The surface this binder covers is a patch of helices and loops on a GNAT family N-acetyltransferase from Xanthomonadaceae, where charged side chains mingle with nonpolar ones. The binder is a helical minibinder of 73 residues. Every structure and effect described here rests on a computed assessment of the interface, not on measurement.

Target sequence: MEVEHQAQAIQTVAALAQDTRSLLCIYSRELDPGLLDAPAVLDALRALAVHHRGAQIRILMQDPLVPQRAGSALLTLAQRLPSSFVLRAVDEPVDRSYAGAFVASDGGGYYFRPLGHRFEGEAELAAPGRSRQLRDEFGRFWERARPCTELRALGL

Starting binder: MNLSDEELIDIVLNSTAKEVKELYEKYKKELSREVLAVMMYVVKAEMSKKEDSPEYKEMFKLYDAIQAYSLKK

Computed backbone of the complex, before any changes:
Amino acid sequence: MEVEHQAQAIQTVAALAQDTRSLLCIYSRELDPGLLDAPAVLDALRALAVHHRGAQIRILMQDPLVPQRAGSALLTLAQRLPSSFVLRAVDEPVDRSYAGAFVASDGGGYYFRPLGHRFEGEAELAAPGRSRQLRDEFGRFWERARPCTELRALGL
Amino acid sequence: MNLSDEELIDIVLNSTAKEVKELYEKYKKELSREVLAVMMYVVKAEMSKKEDSPEYKEMFKLYDAIQAYSLKK
């Protein structure tokens, strides 16, 4: 399925969160203004955290200072649900050059953008092989990442 | 220019993509990676609000230019 526009992207990410069982991986440079702070996405993430005890929403960012300074609603949500949200920052210079963005769910879905500042991308709600590939790739970035010292004042 | 990163970040967060372009082109050698990252955010946020606007392609080019410059620092 092709995603071309903001409304489709919002619906897709909300559906991925709704289908998540215990692990949702989000790779986003600065938490995607207009997407990850959209009400439908925030509502779905809140529901995941509340209804799936032990579920983790893992978020990896290249530029964590930015959403902190911009007052991101996603960070506000994470502050209220600190046992469910795990946030890390890219630490390696080679990883900072990654141009894409993606969301991958252990429910078998994904949303991948080759250029993270655009909504254009590919999504499937039921593609367990591709979702696992993206979650494995996320895991490699995640292992090289650091805690977000920029977010300490928020309890994250 | 004689502004701290904190002051520049506040200015950029209250800027349009056009104003970001002007600041970037005039002062880019003096800008920290942190200020450049906030500039990219402002451009991206405006792009998401103006998908059908005639300015979209110019904002896309601006974002790419700032990102490429930031990676060289």

Each round makes one substitution in the reference, the best binder so far, which at first is the starting design.

Problem: Binder L13, in helix 1, rests against target R69 and A70. What does L13N do?

Solution: It is computed to be strongly unfavorable, and L13 stays. The variant has no reliable placement on the target. A polar amide is probably a poor partner for A70 and the hydrocarbon stem of R69.

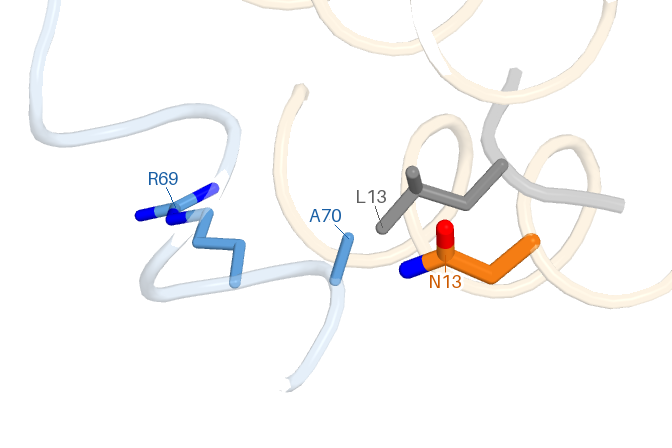
L13N beside target R69 and A70, with the old side chain in gray, the new one in orange and target residues in blue. Here and below, any dashes link polar atoms that lie close in one sampled model; some don't hold up in repeat predictions, and the text doesn't count them.

Problem: Binder D10, also in helix 1, forms a salt bridge with target R69. How does the longer acid of D10E fare?

Solution: Predicted affinity is about the same, so the reference stands. E10 holds no steady contact with the target, which suggests that this particular bridge contributes little.

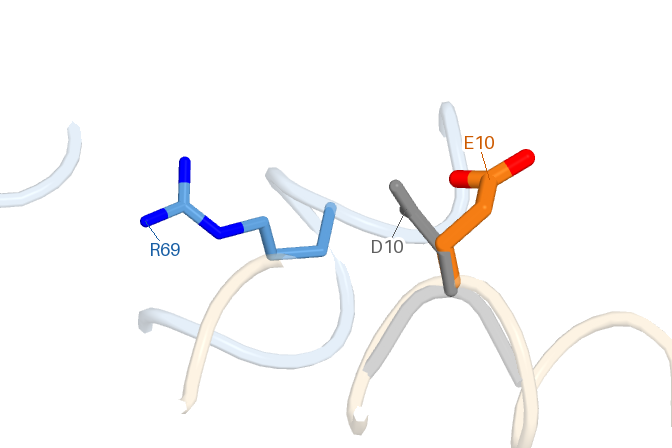
D10E with target R69.

Problem: Binder E6, a turn earlier, also pairs with target R69. What follows from shortening it with E6D?

Solution: The variant comes out ahead in the prediction and becomes the reference. D6 keeps the salt bridge and adds a backbone hydrogen bond to R69. The shorter acid may let the arginine settle closer to the binder's main chain.

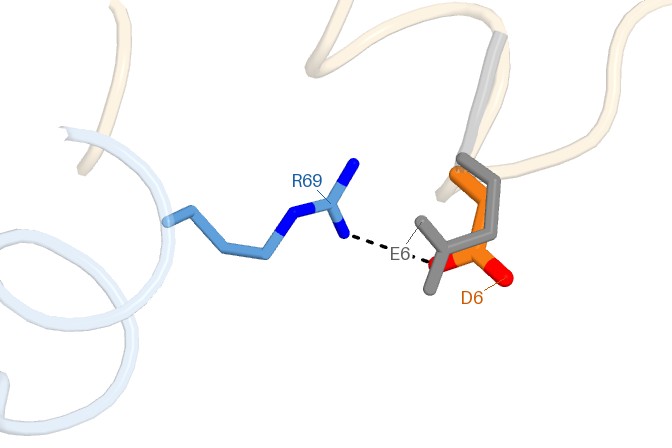
E6D with target R69.

Problem: What if binder L13, which contacts target R69 and A70, takes a smaller side chain through L13S?

Solution: The predicted effect is large and negative, so leucine is retained. No dependable arrangement of the complex emerges. Serine and asparagine are both polar and smaller than leucine, pointing to a need for nonpolar bulk here.

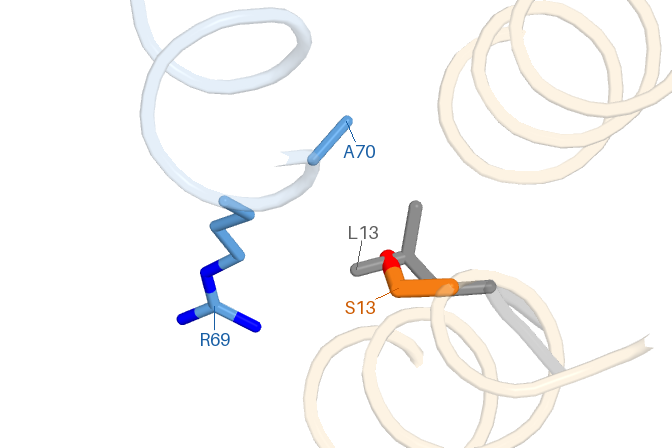
L13S beside target R69 and A70.

Problem: Binder Y41, in helix 3, sits among target E30, P33, V66 and A70. How does Y41W compare?

Solution: It is predicted to destabilize the complex severely and is dropped. The binder's position becomes uncertain. Tryptophan's larger ring system may not fit the space that tyrosine fills.

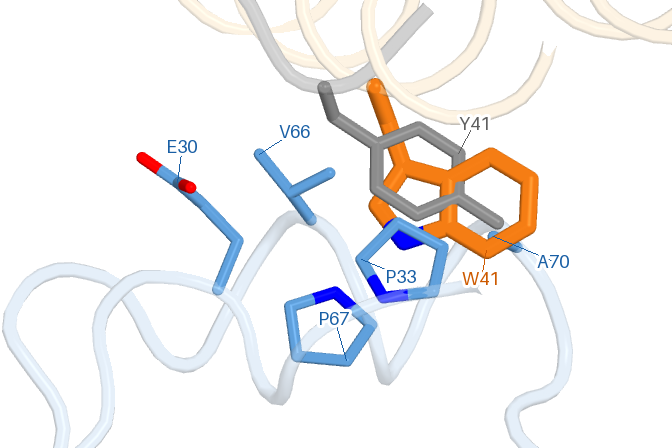
Y41W among target E30, P33, V66, P67 and A70.

Problem: Binder E34, in helix 3, lies against target L65. What is the effect of the aromatic substitution E34F?

Solution: Predicted affinity is far lower, and E34 remains. The prediction yields no trustworthy contacts. Although L65 is nonpolar, a rigid ring may crowd this spot, or the lost charge may matter.

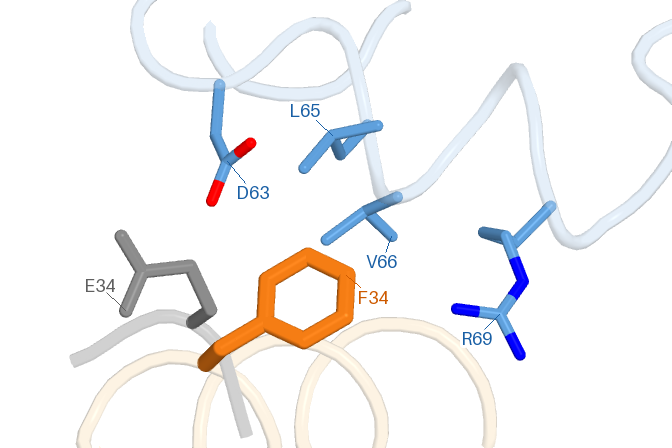
E34F near target D63, L65, V66 and R69.

Problem: Methionine is flexible and closer to glutamate in shape. What does E34M do at the same contact with target L65?

Solution: It comes out far behind in the prediction and is set aside, again without a settled binding mode. Ring bulk cannot explain both results, so glutamate's charge or polarity is the likelier requirement, though the L65 contact does not show why.

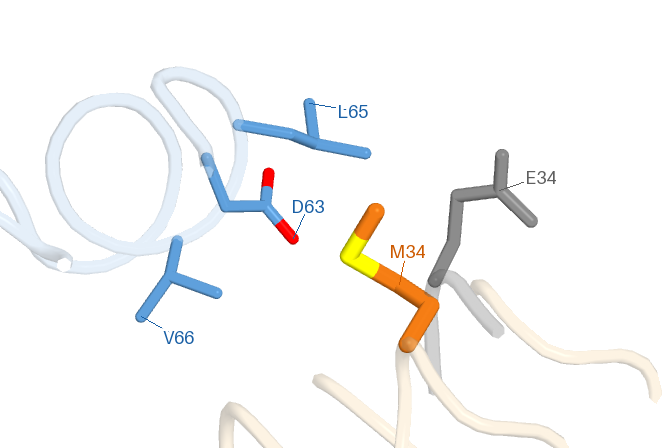
E34M near target D63, L65 and V66.

Problem: Binder F60, in helix 4, leans on target H117 and R118. What happens when F60D exchanges the ring for a short acid?

Solution: The substitution is predicted to stabilize the complex and joins E6D in the reference. D60 forms a hydrogen bond with H117 and a salt bridge with R118. This polar, basic loop appears better matched by a carboxylate than by an aromatic ring.

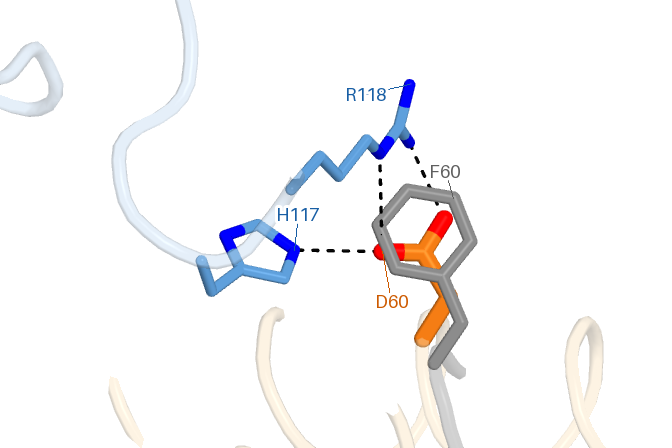
F60D with target H117 and R118.

Problem: Binder S48, in helix 3, touches target F119. Does S48Q alter the picture?

Solution: The predicted effect is roughly neutral, and S48 is kept. Q48 still meets F119. Binder E51 trades packing against target H5 for a hydrogen bond to it, while binder K44 and A45 lose contact with target P33. These shifts may offset one another.

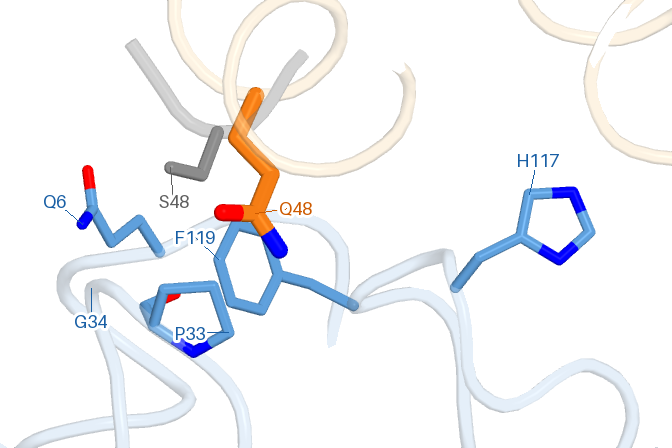
S48Q among target Q6, P33, G34, H117 and F119.

Problem: Binder R33, in helix 3, lies close to another positive charge, target R96. What comes of neutralizing it with R33Q?

Solution: The variant comes out level in the prediction and is not adopted. Q33 removes the like-charge pairing but finds no lasting partner. Any repulsion is presumably weak, perhaps screened by water.

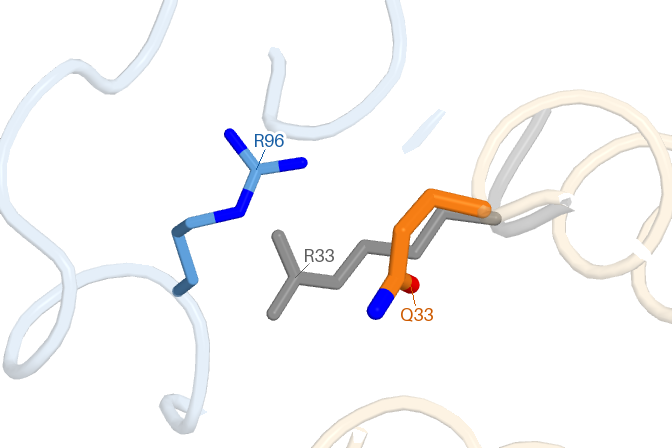
R33Q with target R96.

Problem: Binder Q67, in helix 4, only grazes target R29. How does Q67Y perform?

Solution: Predicted affinity hardly moves, so Q67 stays. Y67 rests against R29 and forms a hydrogen bond to the backbone of target S97. The contacts do not explain why these additions bring no gain.

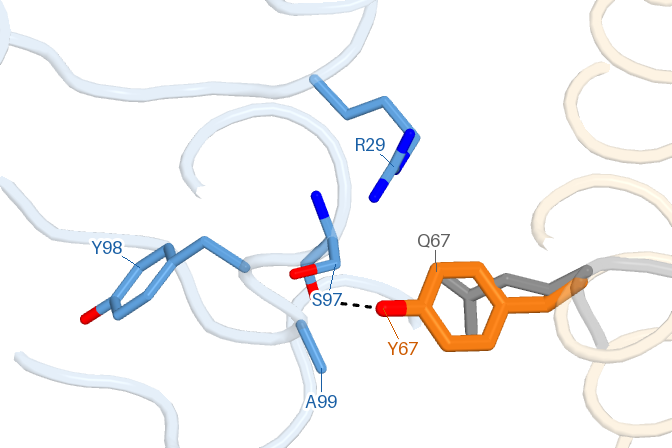
Q67Y near target R29, S97, Y98 and A99.

Problem: Back where binder S48 meets target F119, what does S48P do?

Solution: It is computed to be highly unfavorable and is discarded. The variant cannot be placed with confidence. Since glutamine is tolerated here, the likely cause is the backbone: proline lacks the amide hydrogen used in helical bonding and may distort helix 3.

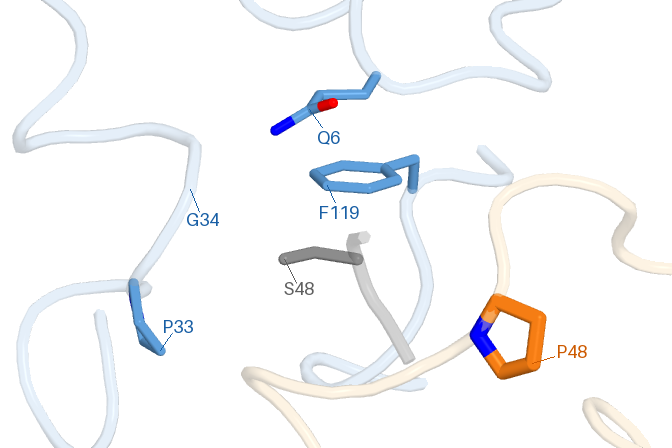
S48P, overlaid on the earlier design's pose, with target Q6, P33, G34 and F119.

Problem: Binder D60 has a hydrogen bond to target H117 and a salt bridge to target R118. What results from reversing its charge with D60K?

Solution: Predicted affinity falls sharply, and the reference keeps D60. The modelled complex is too uncertain for its contacts to be read. Lysine would probably repel R118, consistent with aspartate ranking above both it and neutral phenylalanine.

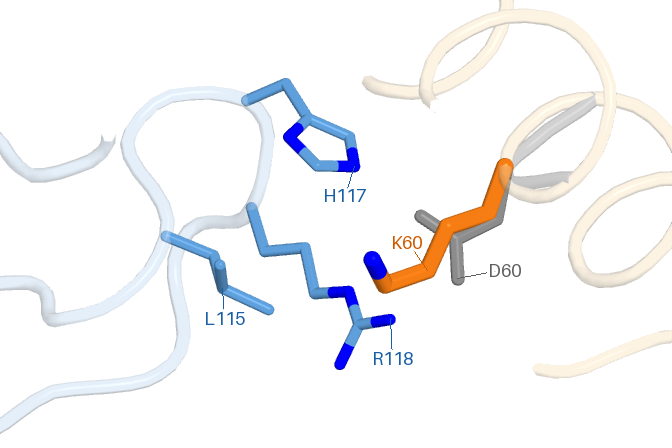
D60K, overlaid on the earlier design's pose, with target L115, H117 and R118.

Problem: Binder E51, in a loop, touches target H5, Q6 and F119 and has a hydrogen bond to the Q6 backbone. How does E51R fare?

Solution: It is computed to make little difference, leaving E51 in place. R51 instead forms a hydrogen bond to the backbone of target E4 and a salt bridge with target E120. The new partners seem to compensate for the old.

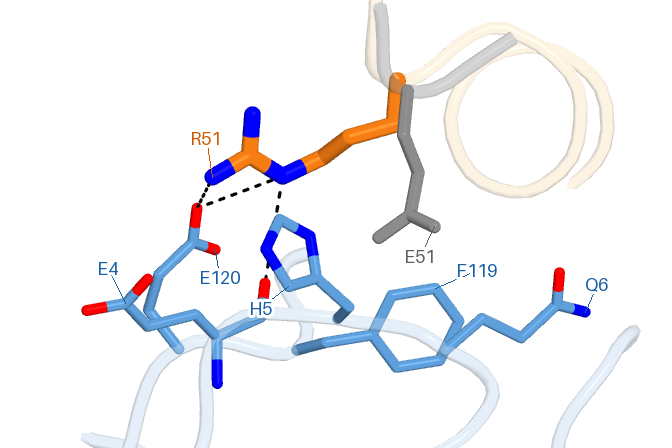
E51R among target E4, H5, Q6, F119 and E120.

Problem: Binder D10 still pairs with target R69. What does D10E do now that the reference carries D6 and D60?

Solution: The predicted effect is again negligible, and D10 is retained. In this round E10 keeps the salt bridge. A similar outcome with or without the bridge suggests that either acid length is acceptable.

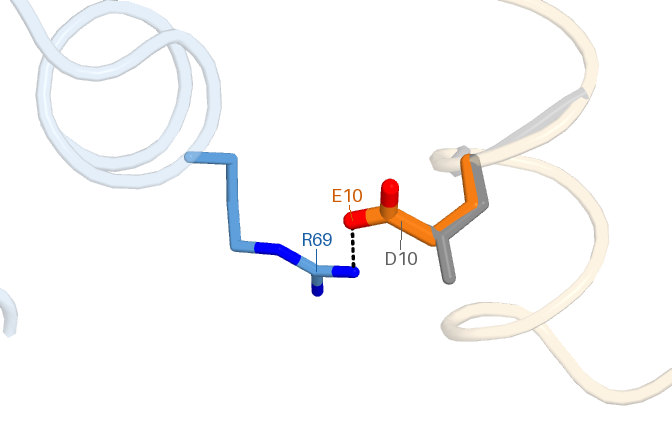
D10E beside target R69.

Problem: Binder E51 contacts target H5, Q6 and F119. What happens with E51K?

Solution: The variant comes out far behind in the prediction, and E51 stays. K51 forms a salt bridge with target E120 but gives up the old contacts, and binder M40 loses touch with target R29. Charge alone cannot be the cause, since arginine is tolerated. Glutamate and arginine both hydrogen bond to the target backbone, and lysine's lack of that bond may be the difference.

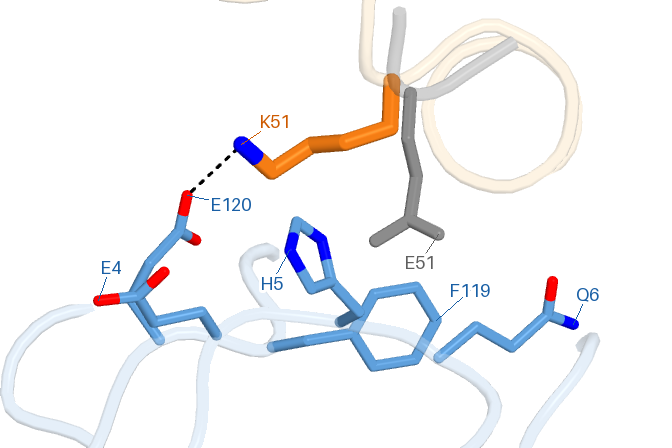
E51K among target E4, H5, Q6, F119 and E120.

The best design overall carries E6D and F60D. Its interface is confidently modelled, and its predicted affinity is far higher than that of the start.

Final binder: MNLSDDELIDIVLNSTAKEVKELYEKYKKELSREVLAVMMYVVKAEMSKKEDSPEYKEMDKLYDAIQAYSLKK

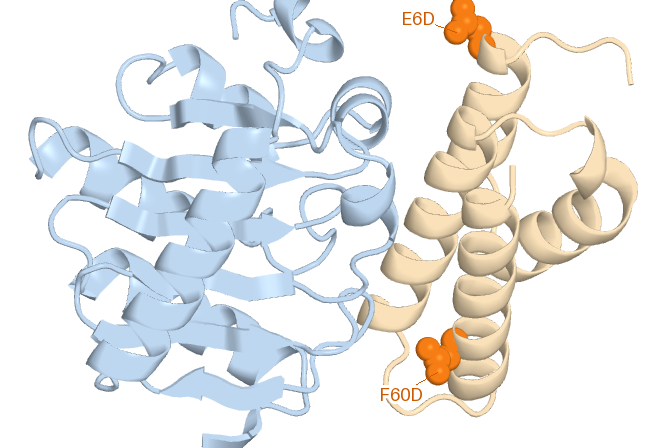
The whole final complex, with the target in pale blue, the binder in pale orange and the side chains changed by E6D and F60D as orange spheres.

The predictions favor a binder that offers short acids to target R69 and R118: aspartate at binder position 6 for the former, and at position 60 for the latter and its neighbor H117. They also favor nonpolar leucine at binder position 13 against target R69 and A70, tyrosine at 41 against target P33 and V66, and glutamate at 34 beside target L65. Binder K44 forms salt bridges with target E30 and D32 in the model, though no round tests its importance.

Binder position 51 appears to want a side chain that can hydrogen bond to the target backbone, as glutamate and arginine do. There is latitude on the binder for either acid at 10, glutamine at 33 or 48, and tyrosine at 67, none with a clear predicted gain. The predictions argue against small polar residues at 13, phenylalanine or methionine at 34, tryptophan at 41, proline at 48, and lysine at 51 or 60.